# Fitting a minibinder to an ASCH domain

The binder covered a mixed surface of strands, loops and helices on the ASC-1 homology (ASCH) domain-containing protein from Bittarella massiliensis. This surface offered aromatic rings for packing, backbone groups for hydrogen bonding and a few charged side chains.

Target sequence: MRRQLDINPKAFGNILNGSKEFELRLYDRETWDLQLGDEIVFTDFADRSRRLVVRVEGLLRYPTFRALFSDLDYGRCGPADSLEKKMAGIYQYYTPAQEDAAGVVAIKMRLLERL

Starting minibinder, 94 residues: MGLESQAENVIEVSGIDKNTPIEEIFEKVEKRIEEVWEFEKEFGQAKKTLEEVKEKVKEVFEKEKKKYEKGELTKKEFAKEFIKGVLIFLLVSQ

Co-folded model of the target and the binder:
């Protein structure tokens, strides 16, 4: 199944260069129906001509992002100077209340192609 | 993380709701966008000057306000479209 999602420009570039193995999202309506082997077409939301396709190779659920980073090295989720700075970036998109209500998912990706 | 989620985060963090006057929405969004800009600057990733960002905030606000005043947008849609337009400008990668 092929899914259409947008993604921030830095994350897009980090998928292309291989530094981002996992995309992190809330476990909510947007992500509930993802399955292993699904494909995602990501579009850079600030330059819609930039698109790529990944295959979902893992779906790892956690109650919080902090629990996620206890299991996964934050450096595999795109570059950051520290865990604190990684967390600060995530909270530009989500609140702790949303995190507590929904839980989180790490989507392990394999880059298939650039469109 | 997607644009819709980031725009909803700005609304939530800023305390914007159905009762927030339009002029107050401008001020709250401008303040939050400056915080996002400072975050980007701290990591050496700010592509725009603060002055360019503030000018863009005013430009997008007026554009979406006209649509709202014509009845083309609800207040919630106005706030989201205003924030999204500014985030696209602020976060452009190249």
């Amino acid at each position: 199944m092929r899914r259409q999602l947008d993604i921030n420009p830095k994350a897009f570039g980090n998928i292309l260069n291989g530094s981002k193995e996992f995309e992190l999202r809330l476990y909510d309506r947007e992500t509930w129906d993802l399955q292993l082997g699904d494909e995602i077409v990501f579009t850079d939301f600030a330059d819609r001509s930039r698109r790529l396709v990944v295959r979902v190779e893992g779906l790892l659920r956690y109650p919080t992002f902090r629990a996620l980073f206890s299991d996964l090295d934050y450096g595999r989720c795109g570059p950051a100077d520290s865990l604190e700075k990684k967390m600060a970036g995530i909270y530009q998109y989500y609140t702790p209340a949303q995190e507590d209500a929904a839980g989180v998912v790490a989507i392990k990706m394999r880059l298939l192609e650039r469109l | 993380m997607g644009l819709e989620s980031q725009a909803e985060n700005v609304i939530e963090v800023s305390g914007i709701d159905k009762n927030t006057p339009i002029e107050e929405i401008f001020e709250k969004v401008e303040k939050r966008i400056e915080e996002v800009w400072e975050f980007e600057k701290e990591f050496g990733q700010a592509k725009k000057t603060l002055e360019e960002v503030k000018e863009k905030v005013k430009e997008v606000f007026e554009k979406e306000k006209k649509k709202y005043e014509k009845g083309e947008l609800t207040k919630k849609e106005f706030a989201k479209e205003f924030i999204k337009g500014v985030l696209i400008f602020l976060l452009v990668s190249q």

The binder's Met1 lay among the target's Leu24, Ile90, Tyr93 and Tyr94. Its first helix ran past the target's Gln92 to Thr95, its second met the target's Lys85 to Gly89, and its fourth reached the target's Phe45. Every structure and outcome here came from prediction, and none from experiment.

## The helical contacts

The first mutant had methionine in place of Val36, which grazed the target's Gln92, and isoleucine in place of Leu91, which rested on the target's Phe45. Much weaker binding was computed for this pair. No reliable complex emerged, so the contacts offered no explanation.

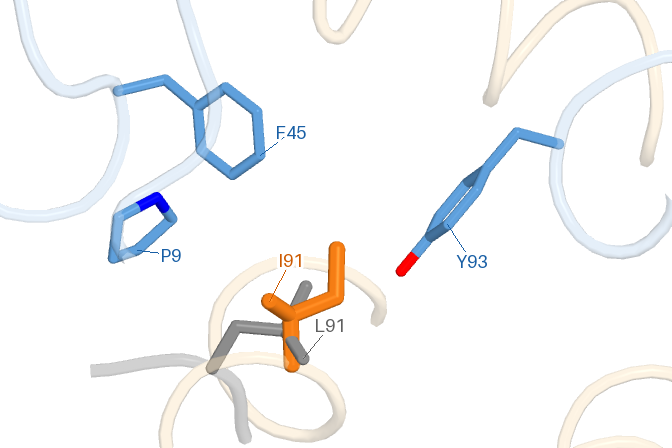
Isoleucine (orange) in place of Leu91 (gray), with the target's Pro9, Phe45 and Tyr93 in blue. These views use one predicted model apiece and draw its polar contacts as dashes; only those that persist from model to model count as bonds in the text.

The next had asparagine in place of Val36 and methionine in place of Leu3, which touched the target's Phe45 and made a backbone hydrogen bond to its Asp6. This mutant was predicted to bind far worse. Its placement was uncertain, and neither edit could be singled out.

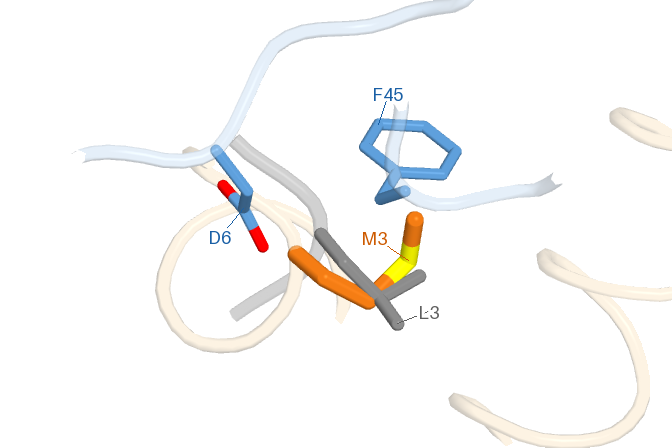
Methionine in place of Leu3, laid onto the earlier pose, with the target's Asp6 and Phe45.

## The binder's amino terminus

Threonine in place of Met1 came with arginine in place of Gln6. Besides its nonpolar packing, Met1 made backbone hydrogen bonds to the target's Asn8 and Glu23, while Gln6 hydrogen-bonded to the target's Tyr93. The prediction flagged this mutant as probably far looser than the running best, still the starting design. No dependable pose was found; threonine may have been too short to replace methionine.

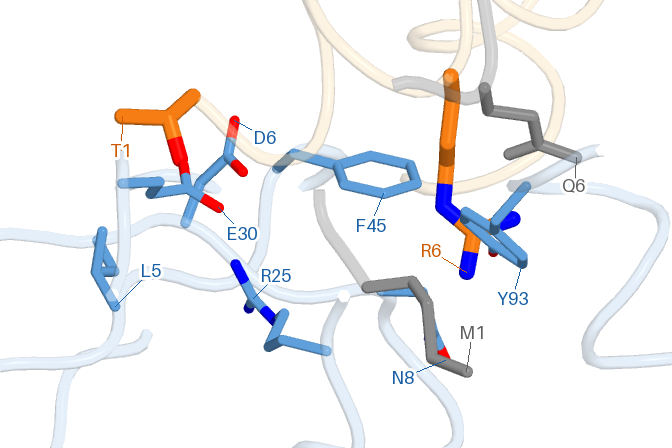
Threonine in place of Met1 and arginine in place of Gln6, laid onto the earlier pose, with the target's Asn8 and Tyr93.

Serine in place of Met1 was paired with tryptophan in place of Ser5, which brushed the target's Tyr93 and Tyr94. The mutant was expected to bind much less tightly than the running best. It could not be placed reliably, perhaps through lost methionine packing or crowding by tryptophan.

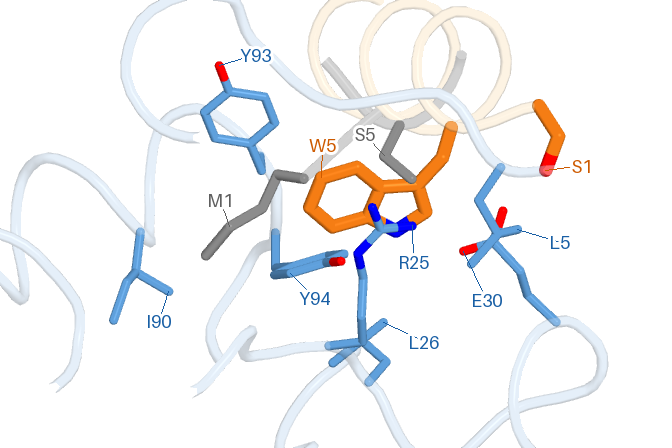
Serine in place of Met1 and tryptophan in place of Ser5, laid onto the earlier pose, with the target's Ile90, Tyr93 and Tyr94.

## Around the target's Phe45 and Tyr93

Methionine in place of Leu91, beside the target's Phe45, came with serine in place of Val92, which skimmed the target's Ala46. Tighter binding was computed, and both edits entered the running best. Met91 reached the target's Pro9 as well as Phe45, while Ser92 stayed marginal. The binder's Met1 gained a hydrogen bond to the target's Asn8, and its Gln45 lost one to the target's Lys10. Methionine's flexible reach plausibly helped, though neither edit was tested alone.

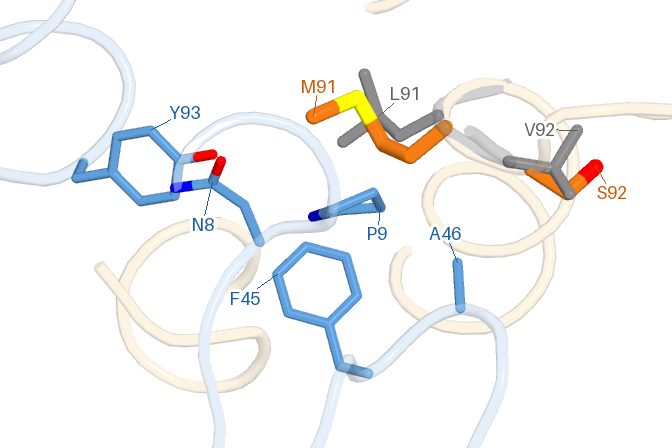
Methionine in place of Leu91 and serine in place of Val92, with the target's Pro9, Phe45 and Ala46.

Next came phenylalanine in place of Gln6, the hydrogen-bond partner of the target's Tyr93. This mutant was predicted to bind better and became the running best. The ring lay against the target's Gln92 and Tyr93, suggesting that aromatic packing was worth more here than the hydrogen bond.

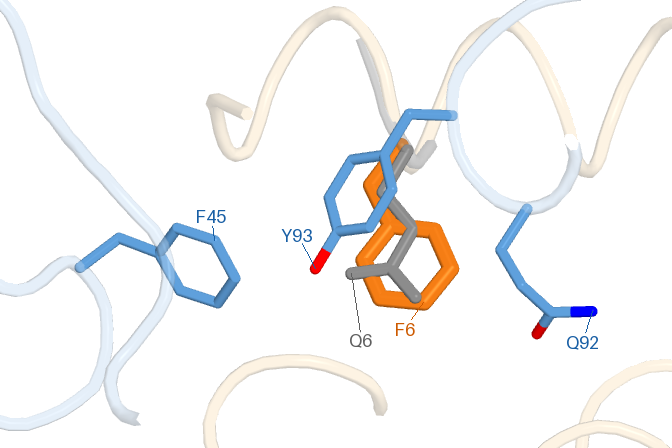
Phenylalanine in place of Gln6, with the target's Phe45, Gln92 and Tyr93.

## The site at the target's Leu24 and Ile90

Phenylalanine in place of Met1 changed the side chain that touched the target's Leu24 and Ile90. The prediction marked it as probably looser than the running best. Phe1 kept the backbone hydrogen bonds and tyrosine contacts but traded those two aliphatic partners for the target's Asn8 and Phe45. A rigid ring apparently could not follow methionine's path.

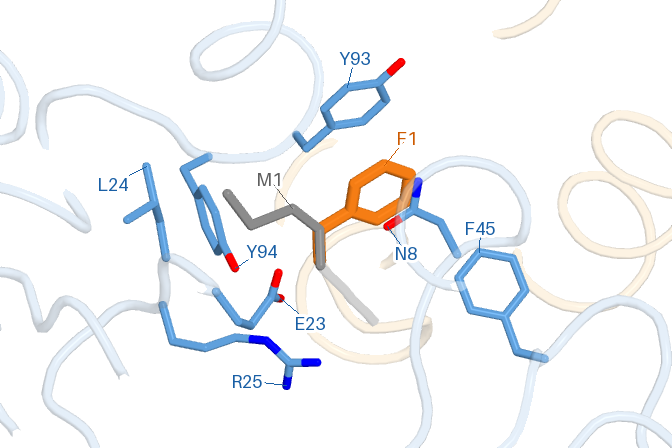
Phenylalanine in place of Met1, with the target's Asn8, Leu24 and Phe45.

Phenylalanine in place of Met1 was then combined with glutamate in place of Gln45, which had no lasting target contact. The mutant was expected to bind less tightly than the running best. Glu45 formed a salt bridge with the target's Lys10, which seemingly could not repay the packing that Phe1 again gave up.

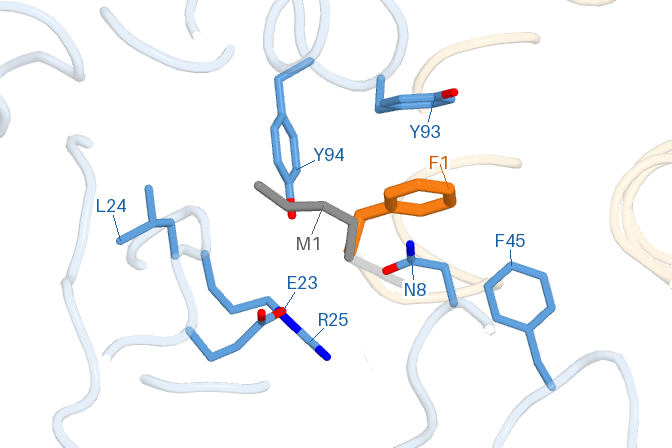
Phenylalanine in place of Met1, with the target's Glu23, Leu24 and Tyr93.

Another mutant joined phenylalanine in place of Met1 to tyrosine in place of Glu40, which lacked a regular target partner. Much weaker binding was computed. Tyr40 found no partner either, and Phe1 now also missed the target's Tyr94. With Phe1 alone, Glu40 had hydrogen-bonded to the target's Tyr93, so removing it may have deepened the loss.

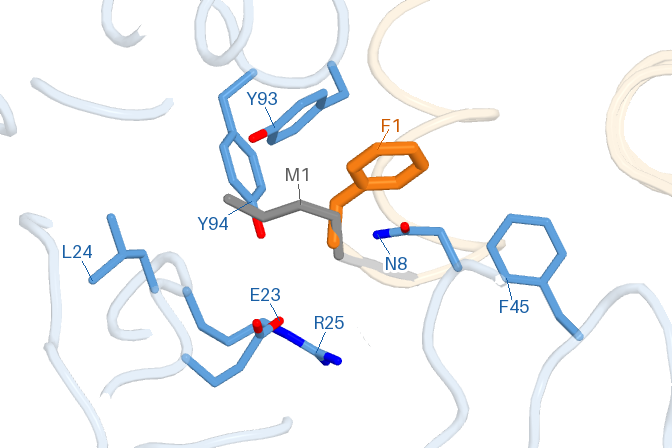
Phenylalanine in place of Met1, with the target's Phe45, Tyr93 and Tyr94.

Histidine in place of Met1 came with aspartate in place of Asn9, which hydrogen-bonded to the target backbone at Tyr91 and Tyr94. This mutant was predicted to bind far worse. His1 hydrogen-bonded to the backbone of the target's Leu24 instead of packing there, and Asp9 touched only the target's Gln98. Aspartate lacks asparagine's amide donor, which could explain the missing bonds, though either edit may have hurt.

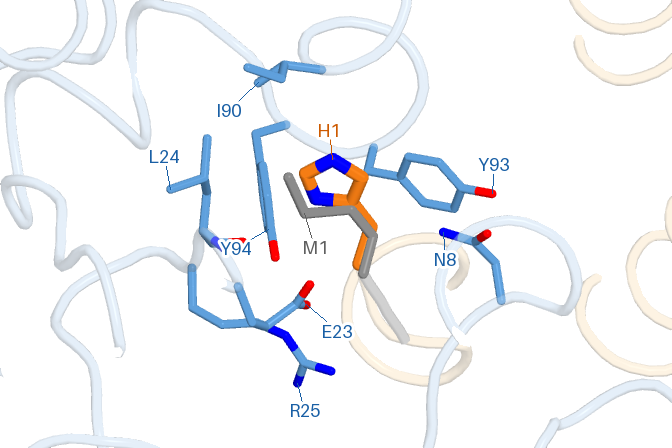
Histidine in place of Met1, with the target's Leu24, Ile90 and Tyr94.

## Along the target's Lys85 to Thr95

Tyrosine in place of the unengaged Glu40 was paired with leucine in place of Phe43, which leaned on the target's Lys85. The prediction flagged the pair as probably tighter than the running best, and both edits were kept. Leu43 held the lysine contact, while Tyr40 only grazed the target's Gln92 and Tyr93. The binder's Phe6 now reached the target's Phe45, and the binder's Arg32 hydrogen-bonded to the target's Gln92. The gain may therefore have come from a resettled interface, with neither edit's share established.

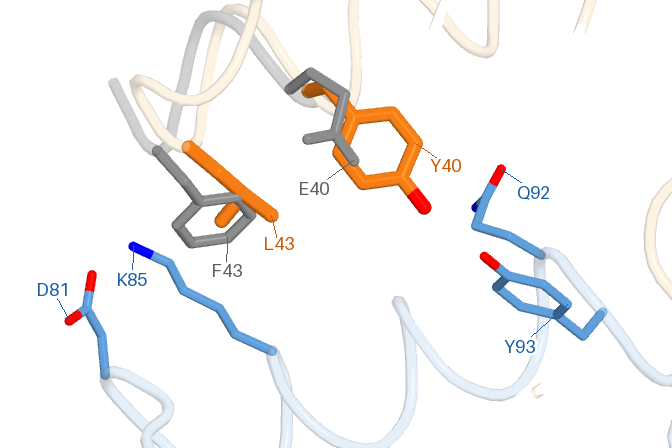
Leucine in place of Phe43 and tyrosine in place of Glu40, with the target's Lys85, Gln92 and Tyr93.

Tyrosine in place of Phe6, which touched the target's Phe45, Gln92 and Tyr93, came with valine in place of Leu87, which brushed that same Phe45. The mutant was expected to bind less tightly than the running best. Val87 met the target's Phe45 but Tyr6 left it, and the binder's Arg32 lost its hydrogen bond, apparently a poor exchange.

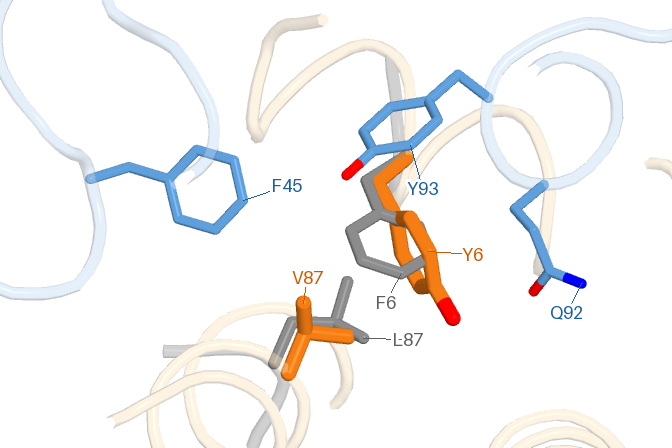
Tyrosine in place of Phe6 and valine in place of Leu87, with the target's Phe45, Gln92 and Tyr93.

Lysine in place of Glu12, which rested on the target's Thr95, accompanied tyrosine in place of Val36, near the target's Gln92. Much weaker binding was computed. Tyr36 pressed against that glutamine, while Lys12 only skimmed the target's Gln98. The binder's Met1, Ser5 and Phe6 lost the target's Leu24, Tyr94 and Phe45, respectively, hinting that added bulk or reversed charge had shifted the first helix.

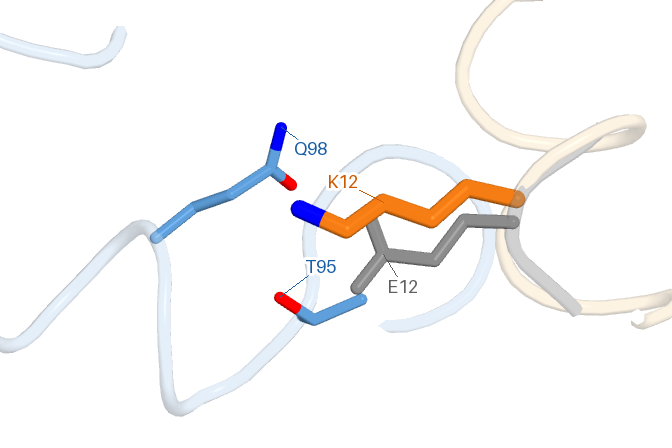
Lysine in place of Glu12, with the target's Thr95 and Gln98.

Tyrosine in place of Phe6, beside the target's Phe45, was also tried alone. This mutant was predicted to bind worse. That ring contact and the hydrogen bond from the binder's Arg32 vanished again, suggesting that the added hydroxyl was enough to disturb the fit.

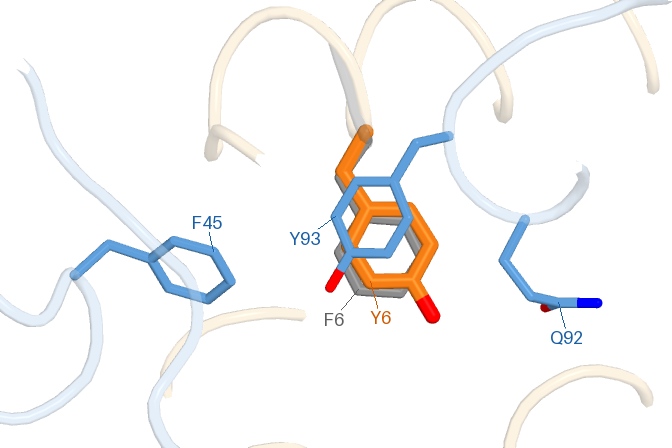
Tyrosine in place of Phe6, with the target's Phe45, Gln92 and Tyr93.

Threonine in place of Glu12 put a shorter, neutral side chain opposite the target's Thr95. Its predicted binding was probably indistinguishable from that of the running best, which stayed unchanged. Thr12 hardly reached the target's Thr95, so that contact seemed to matter little.

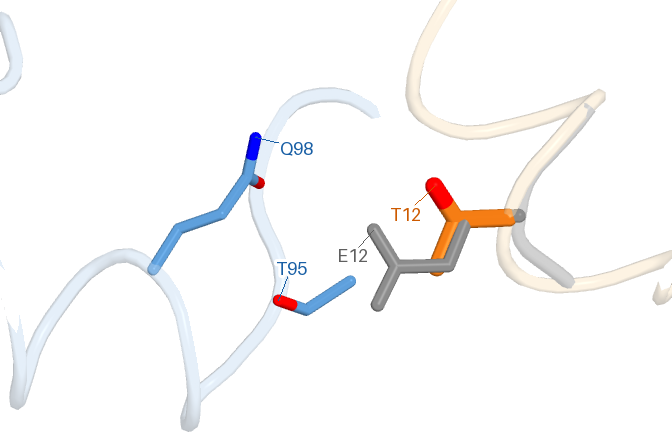
Threonine in place of Glu12, with the target's Thr95 and Gln98.

Leucine in place of Met1, the partner of the target's Leu24 and Ile90, came with tyrosine in place of Asn9, which bonded to the target backbone. The mutant was expected to bind far less tightly than the running best. Leu1 missed both aliphatic partners, and Tyr9 lay across the target's Tyr93 to Thr95 and Gln98 without hydrogen bonds. Either loss could have contributed.

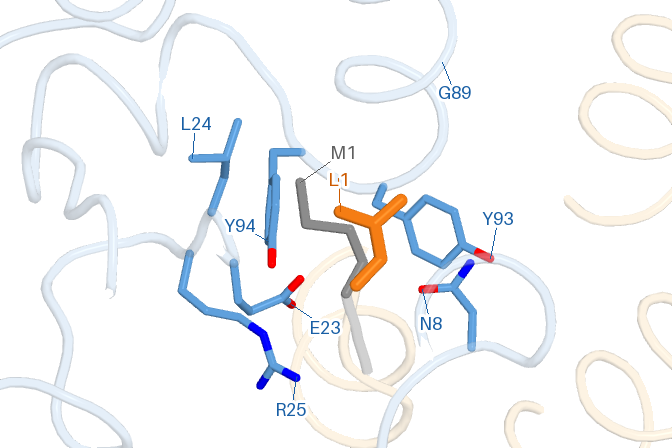
Leucine in place of Met1, with the target's Leu24, Tyr93 and Tyr94.

Aspartate in place of Glu12, by the target's Thr95, was paired with glycine in place of Phe39, which covered the target's Ala88, Gly89 and Gln92. Much weaker binding was computed, and no trustworthy complex emerged. Glycine removes the ring and tends to destabilize helices, making it a plausible but unproven cause.

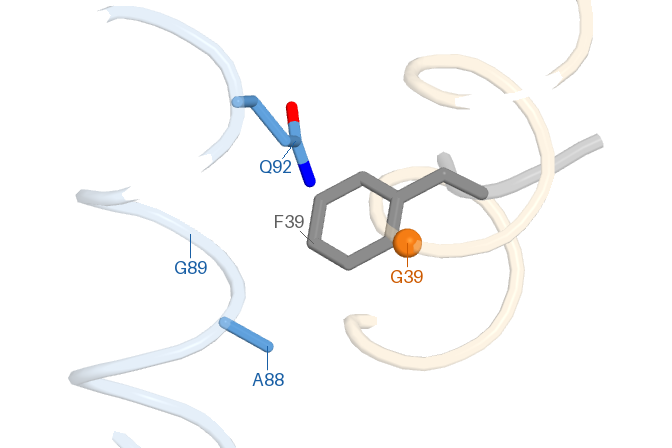
Glycine in place of Phe39, with the target's Ala88, Gly89 and Gln92.

## The whole interface

The overall best design carried Phe6, Tyr40, Leu43, Met91 and Ser92. It was predicted to bind far better than the starting design, with a confidently modelled interface.

Final sequence: MGLESFAENVIEVSGIDKNTPIEEIFEKVEKRIEEVWEFYKELGQAKKTLEEVKEKVKEVFEKEKKKYEKGELTKKEFAKEFIKGVLIFLMSSQ

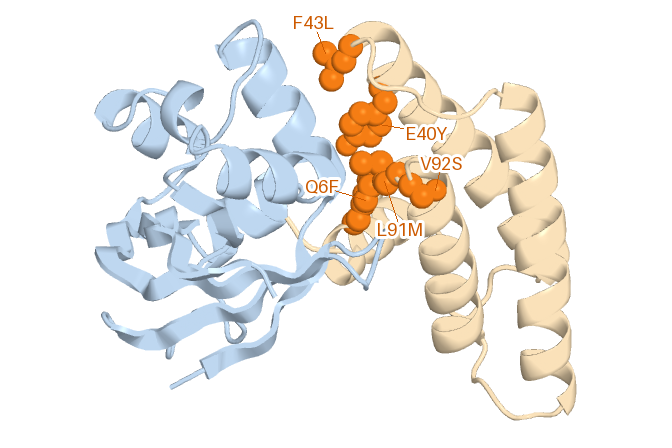
The final complex, with the target pale blue, the binder pale orange and the side chains that differ from the start as orange spheres.

The predictions favored a binder with slender, flexible methionine at position 1, reaching the target's Leu24 and Ile90, and phenylalanine at 6, against the target's Phe45 and Tyr93. On the less direct evidence of paired edits, they also favored asparagine at 9 for bonds to the target backbone, leucine at 3 and methionine at 91 around the target's Phe45, a ring at 39 over the target's Gly89, and leucine at 43 alongside tyrosine at 40. Binder position 12 tolerated threonine.

The predictions disfavored phenylalanine at binder position 1, even with a new salt bridge elsewhere, and a ring hydroxyl at 6. Every mutant that replaced the binder's Met1, Asn9, Val36 or Phe39 was also expected to bind more weakly, although most carried a second edit.